Edits to an antibody Fv against phosphocarrier protein HPr

The target was phosphocarrier protein HPr from Planctomycetota: MDKSATRRVVVSRPTGLHARPCVAVATMARRFRSKIKVRCHRQTVDASDVLQLLTLGAGQGTELVLLADGPDAEEALDALEQLFANDFVLPETFGKSAGGE

The starting Fv, numbered sequentially along each chain, was: VH: EVQLVQSGAEVKKPGESLKISCQAFGYDSNNQRTEWIRQMPGQGLEWIGLIYLVTSKTNYNENFKGQATLSADKSSSTAYLQWSSLKASDTAMYFCARGIFTPFSIYNLNYWGQGTMVTVSS VL: DVVMTQTPLSLPVTPGEPASISCTSGQSLLESNGTTRRHWYLQKPGQSPKLLIYKVSNRFSGVPDRFSGSGSGTDFTLKISRVEAEDVGVYFCSQVVDRQFTFGQGTKLEIK

The two are predicted to dock like this:
Amino acid sequence: MDKSATRRVVVSRPTGLHARPCVAVATMARRFRSKIKVRCHRQTVDASDVLQLLTLGAGQGTELVLLADGPDAEEALDALEQLFANDFVLPETFGKSAGGE
Amino acid sequence: EVQLVQSGAEVKKPGESLKISCQAFGYDSNNQRTEWIRQMPGQGLEWIGLIYLVTSKTNYNENFKGQATLSADKSSSTAYLQWSSLKASDTAMYFCARGIFTPFSIYNLNYWGQGTMVTVSS
Amino acid sequence: DVVMTQTPLSLPVTPGEPASISCTSGQSLLESNGTTRRHWYLQKPGQSPKLLIYKVSNRFSGVPDRFSGSGSGTDFTLKISRVEAEDVGVYFCSQVVDRQFTFGQGTKLEIK
């Protein structure tokens, strides 16, 4: 039933994973039933917790590992990977109940 | 709703280069990933690659690396496909396409341009 | 390269009869949610392709309920319960694996 999955992403912003990117990551992560974590080197934090994400201090060029465990793990990783590639801009329909809910 | 408008048909000679455009109109500015697909006459669809207009990050079909180059102008919401050293076998209809980015609409191509016919002949 | 095998390549159908098109992916079943990246498109004569079914079984907006999709693992199927004249065209399956998009060869549906 539940699935474990991982995905590698790179922080491309010159300013790194600061408050705005962390809020975007947490907001996206909360939409999924899977538990999602972010690993930077030896540190692993809860992807839905903005304060924990900030503690990573991930700068430009840092590779992160996204870890997801749950029924929608791959979908969660696909959405987060796209969020990183699209400069942490959340989808327009994200806060609405339209679309795939 | 997104509308994709492509540049007009082109007739080229072998060895020439190609640059075609795909401009997006509409309210869906959050997902600016543009995909390029070609269809040779009477044949199926071939994915060429994609570009994220905001970051200019690209991903190419391995078969077209070195031939296709994707670029973008974020301010005009325009993506470009460049093709170097055209061959007669590159004669095809070239499409751009975009998906709708939601947590649940992953990699589907909801909107397609009208196509740009490129004919490569002597 | 991921190979997608689409069958049949030609599908003549009498109006009102059912139709079925199948795709088999060469990619392993190891991906738990591979269905999220498998879609169907219809290209009517003289037109650009249009999304028909996304994530294996979800009809896109405006698609009649006579179209349905199913499948899991390496196989997925598009069914039309009763073919109408407006359904003619070429049907393509697609998938994305490791951020590489692959289309099936296409099935040309024609009215006999």

Structures and outcomes were computed rather than measured, with each effect judged by comparing predicted interfaces.

Round 1. Light-chain V97->R left predicted affinity about the same. Neither side chain made steady contact with the target. The pose shifted, adding a hydrogen bond from heavy-chain S105 to target Q82 but parting heavy-chain P103 from target F32. The starting design remained the incumbent.

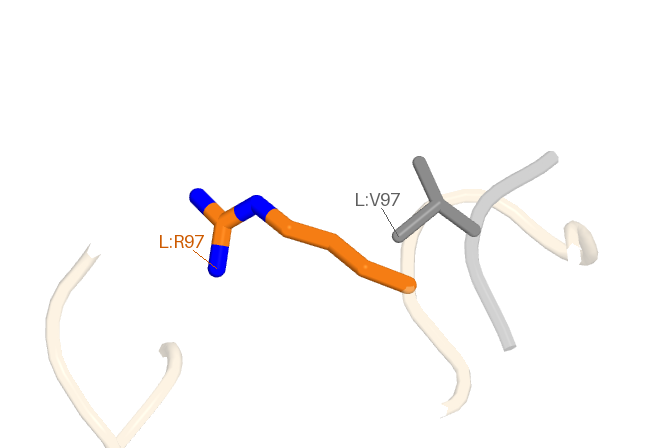
Light-chain V97->R is shown with the old side chain gray and the new orange; target residues, blue in close-ups, are too distant to appear here. Here and below, any dashes link polar atoms that lie close in one sampled model; some don't hold up in repeat predictions, and the text doesn't count them.

Round 2. Heavy-chain N30->M, T102->G and F104->L made no clear difference to predicted binding and were not kept. Heavy-chain M30 lost the contacts with target N86 and V89, but neighbouring heavy-chain N31 took over the backbone hydrogen bond to N86, perhaps compensating. In the shifted pose, heavy-chain L104 lay against target S97, whereas the phenylalanine had met target F32.

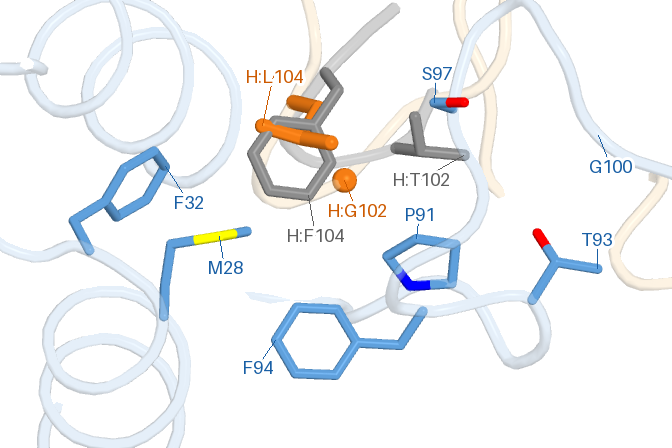
Heavy-chain F104->L and T102->G are shown with target M28, F32, P91 and S97.

Round 3. Heavy-chain S29->F and Y52->L, with light-chain R37->N, were predicted to weaken binding greatly and were discarded. The variant could not be placed reliably. In the incumbent, heavy-chain Y52 rested on target A85 and N86, and light-chain R37 formed salt bridges with target E74 and D78. Losing the ring or the positive charge was a plausible cause, although neither was isolated.

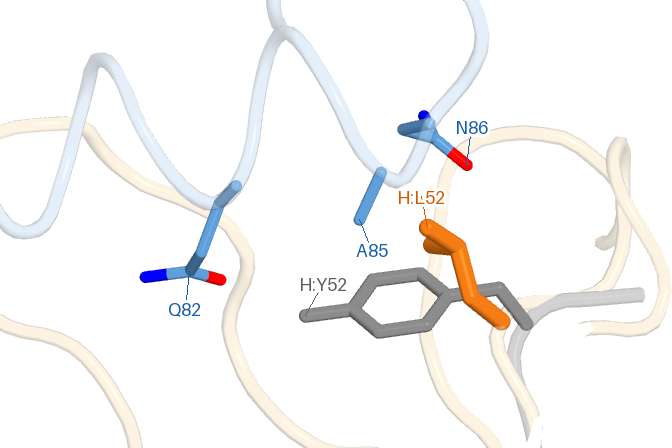
Heavy-chain Y52->L is overlaid on the incumbent's pose beside target Q82, A85 and N86.

Round 4. With heavy-chain N30->F, predicted affinity held level, and the incumbent stayed. The phenylalanine gave up the asparagine's contacts with target N86 and V89, which suggested that they were dispensable.

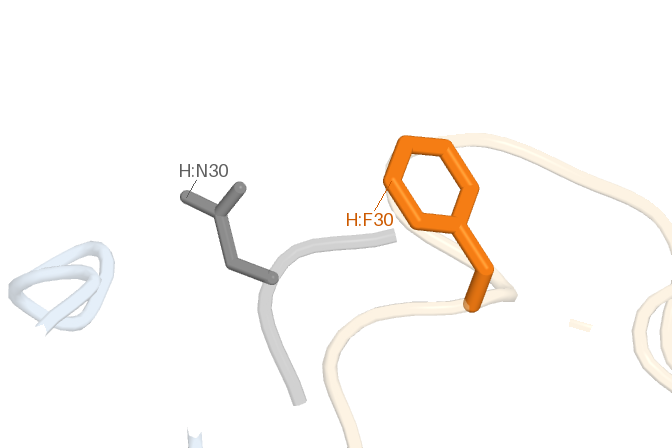
Heavy-chain N30->F is shown with the old binder laid onto the new pose and no target residue nearby.

Round 5. Heavy-chain Y107->H was about as likely to bind as the incumbent, by the model, and was not adopted. The smaller ring no longer rested on target D78, while heavy-chain T55 gained contact with target A85.

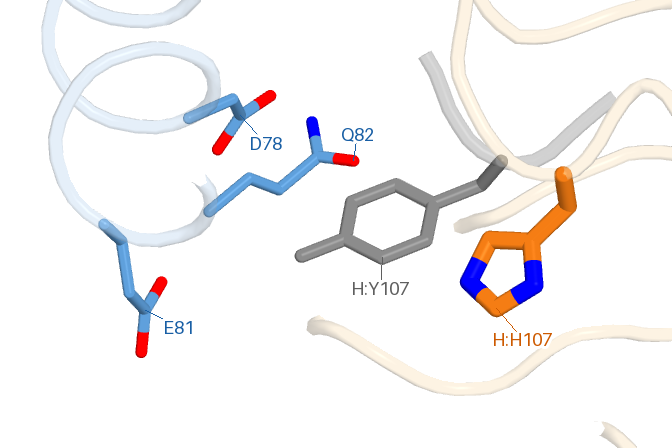
Heavy-chain Y107->H is shown with target D78, E81 and Q82.

Round 6. After heavy-chain Y52->P, F104->W and Y107->L, predicted affinity fell steeply, and the incumbent stood. No dependable pose emerged. The original rings had covered target A85 and N86, F32, and D78, respectively. Proline removed the heavy-chain Y52 ring and may also have distorted CDR-H2, although the other edits could have contributed.

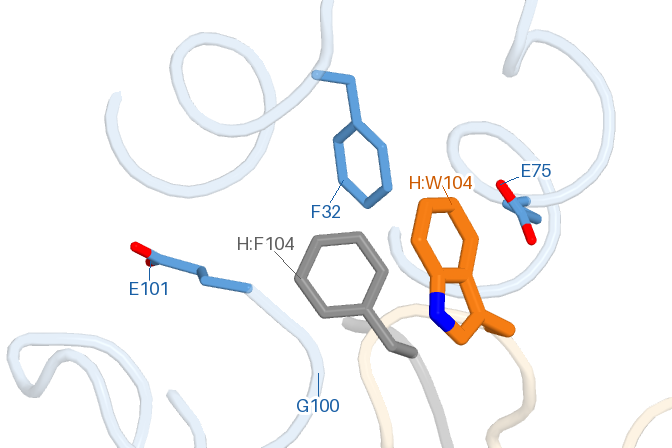
Heavy-chain F104->W is overlaid on the incumbent's pose near target F32, E75 and E101.

Round 7. Heavy-chain D28->N, R33->S and F104->Q were predicted to weaken binding and were dropped. Heavy-chain N28 replaced a like-charge approach to target E92 with a hydrogen bond. However, the serine lost the arginine's hydrogen bond to target Q82, the glutamine lost contact with target F32, and the salt bridge from light-chain R37 to target E74 broke. These losses apparently outweighed the gain.

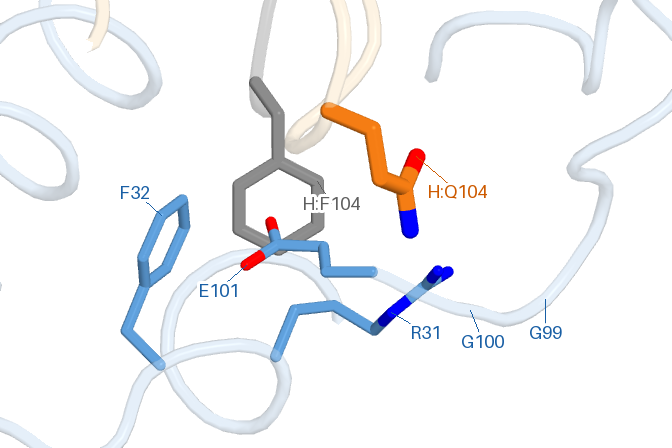
Heavy-chain F104->Q is shown with target R31, F32 and E101.

Round 8. Heavy-chain Y52->V and I106->L, with light-chain N33->Y, made the Fv far less likely to bind, by the model, and were rejected. Its placement was too uncertain to interpret. Previously, heavy-chain I106 had touched target D78 and Q82, and light-chain N33 had touched target E74. As in rounds 3 and 6, heavy-chain Y52 had been replaced, which implicated its packing against target A85 and N86 without proving the link.

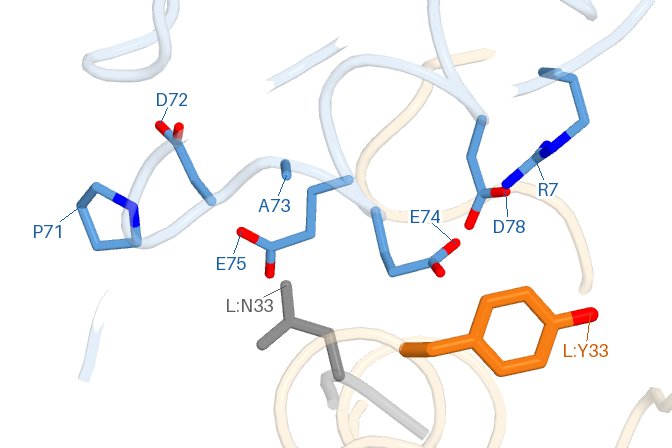
Light-chain N33->Y is overlaid on the incumbent's pose near target R7, E74, E75 and D78.

Round 9. Heavy-chain Y27->R, N30->I and F101->L left predicted binding essentially unchanged and were not retained. The arginine, like the tyrosine, only grazed target E92, and the isoleucine made no steady contact. Heavy-chain L101 lost target M28 but kept Q82 and P91, so a smaller hydrophobic residue seemed tolerable there.

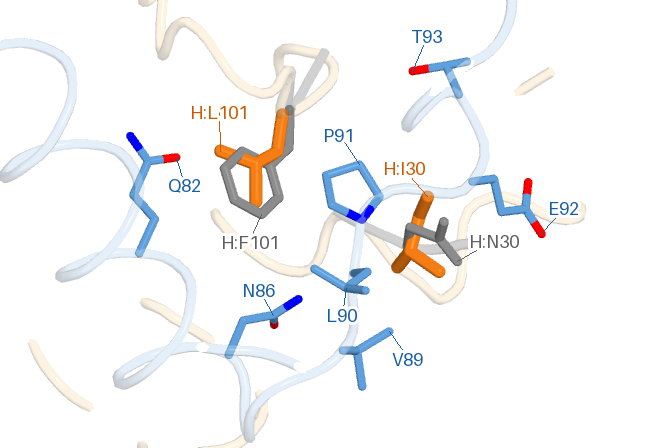
Heavy-chain F101->L and N30->I are shown with target Q82, N86, V89 and P91.

Round 10. Heavy-chain F101->W was predicted to strengthen binding, and the variant became the incumbent. Tryptophan kept the contacts with target M28, Q82 and P91, reached A79 and L83, and hydrogen-bonded to the V89 backbone. The larger ring probably filled this mostly nonpolar patch better, while its NH supplied a donor that phenylalanine lacks.

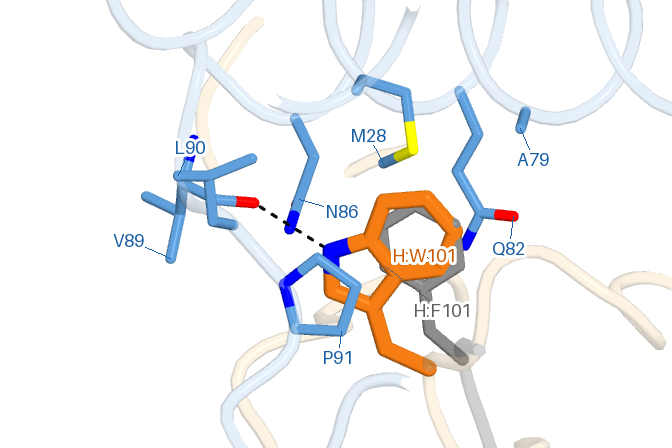
Heavy-chain F101->W is shown with target M28, A79, Q82, V89 and P91.

Round 11. With heavy-chain I106->S and light-chain E31->Y and V97->R, predicted affinity rose, and all were carried forward. None of the new residues touched the target steadily, and the isoleucine's contact with target D78 was lost. The benefit may have been indirect, since heavy-chain Y107 gained a hydrogen bond to target Q82 and light-chain R37 settled against target D78. No single edit could be credited.

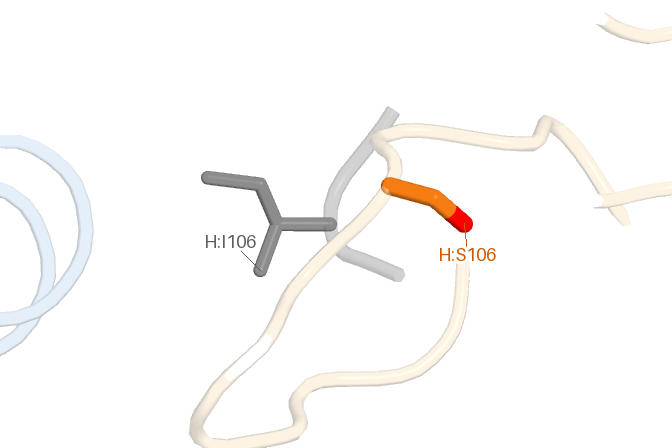
Heavy-chain I106->S is shown with the old binder laid onto the new pose and no target residue in range.

Round 12. Heavy-chain S29->V, V54->T and I100->A lowered predicted affinity and were set aside. Heavy-chain V54 had lain against target N86 and D87, which the more polar threonine only brushed. The other edited positions had little or no target contact, but heavy-chain Y27 lost its hydrogen bond and packing with target E92. Either loosening could have mattered.

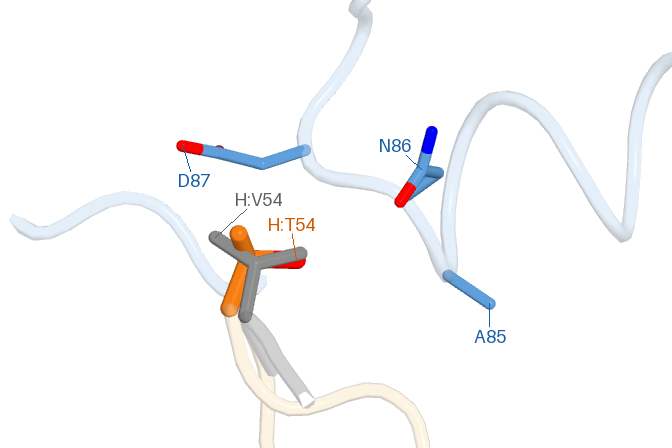
Heavy-chain V54->T is shown with target A85, N86 and D87.

Round 13. Heavy-chain Q32->G, T102->G and F104->R made binding more likely, by the model, and gave a new incumbent. The pose shifted, and the heavy-chain G32 backbone hydrogen-bonded to target N86, which the glutamine had scarcely reached. Heavy-chain position 104 moved from target F32 to E101, an acidic partner suited to arginine, although no salt bridge appeared. The glycines may have let the loops resettle, as heavy-chain D28 also gained a hydrogen bond to the target E92 backbone. The individual contributions remained unresolved.

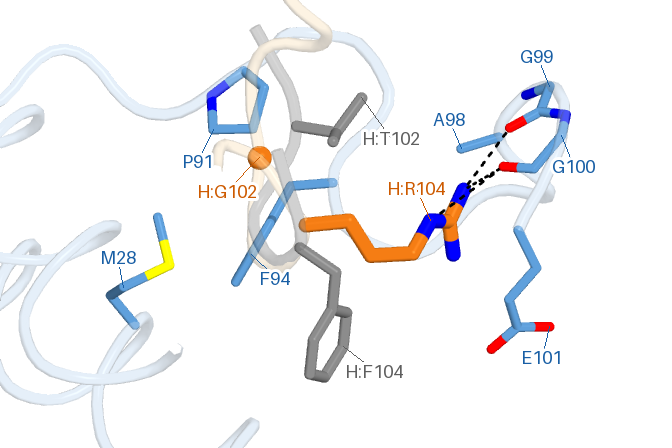
Heavy-chain F104->R and T102->G are shown with target M28, P91, F94 and E101.

Round 14. Heavy-chain N31->Y and L53->P, with light-chain F60->A, sharply reduced predicted affinity and were not kept. The tyrosine exchanged the asparagine's hydrogen bond to target N86 for contacts with L90 and P91. Heavy-chain W101 lost its bond to the target V89 backbone, suggesting competition between the rings. The other edited positions lacked steady target contacts, although proline could have altered CDR-H2.

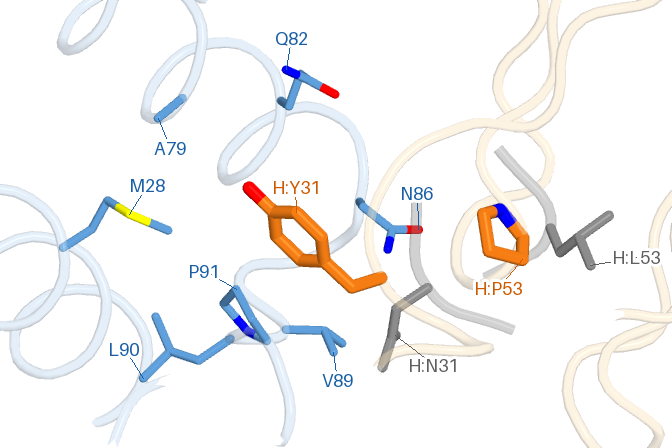
Heavy-chain N31->Y and L53->P are shown with target N86, V89, L90 and P91.

Round 15. Heavy-chain N31->Y and G99->K, with light-chain T35->N, were predicted to weaken binding severely, leaving the incumbent in place. The hydrogen bond from heavy-chain position 31 to target N86 again disappeared. Both the tyrosine and the lysine engaged target Q82, while heavy-chain R33 and W101 lost it, apparently displaced. Light-chain position 35 only skimmed target E74, before and after.

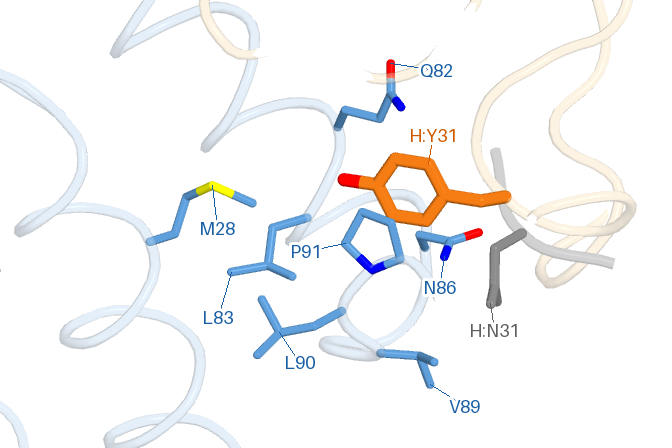
Heavy-chain N31->Y is shown with target Q82, N86, L90 and P91.

Round 16. Heavy-chain N31->Y, V54->T and S105->G made binding much less likely, by the model, and were discarded. The threonine gained a hydrogen bond to target N86, but the tyrosine made none, and the glycine lost the serine's marginal contacts. In the shifted pose, heavy-chain W101 left target Q82 and L83. Every variant with heavy-chain Y31 had thus disturbed the tryptophan, which pointed to crowding, although that edit was never tried alone.

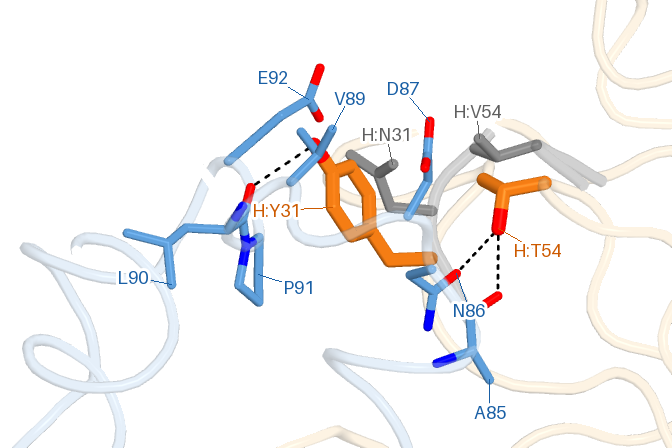
Heavy-chain N31->Y and V54->T are shown with target N86, D87, L90 and P91.

The best design was the round 13 incumbent, which was predicted to bind far more strongly than the start and had a confidently modelled interface. It carried heavy-chain Q32->G, F101->W, T102->G, F104->R and I106->S, with light-chain E31->Y and V97->R.

Its sequence was: VH: EVQLVQSGAEVKKPGESLKISCQAFGYDSNNGRTEWIRQMPGQGLEWIGLIYLVTSKTNYNENFKGQATLSADKSSSTAYLQWSSLKASDTAMYFCARGIWGPRSSYNLNYWGQGTMVTVSS VL: DVVMTQTPLSLPVTPGEPASISCTSGQSLLYSNGTTRRHWYLQKPGQSPKLLIYKVSNRFSGVPDRFSGSGSGTDFTLKISRVEAEDVGVYFCSQVRDRQFTFGQGTKLEIK

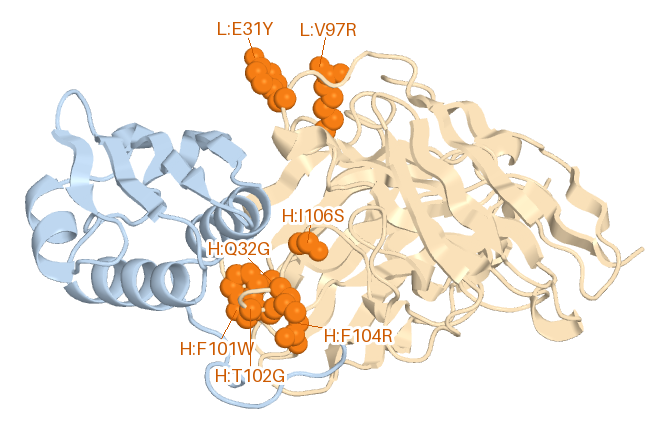
The final complex is shown with the target pale blue, the binder pale orange and side chains that differ from the start as orange spheres.

The predictions favored a binder centred on the target stretch from Q82 to P91. The clearest preference was for tryptophan at heavy-chain 101, combining a broad nonpolar face with a hydrogen bond to the target V89 backbone. Around it, evidence from combined edits favored an aromatic ring at heavy-chain 52 against target A85 and N86, a compact polar residue at heavy-chain 31 bonding to target N86, and arginine at heavy-chain 33 reaching target Q82. Glycines at heavy-chain 32 and 102, with arginine at 104, were favored as a set. Basic light-chain residues R37, K55 and R99 paired with the acidic target residues D78, E75 and E81, respectively.

Heavy-chain position 30 tolerated several hydrophobic replacements. The predictions argued against replacing heavy-chain Y52, crowding the tryptophan with a bulky residue at heavy-chain 31 and, less certainly, making heavy-chain V54 polar or removing positive charge opposite the target's acidic helix.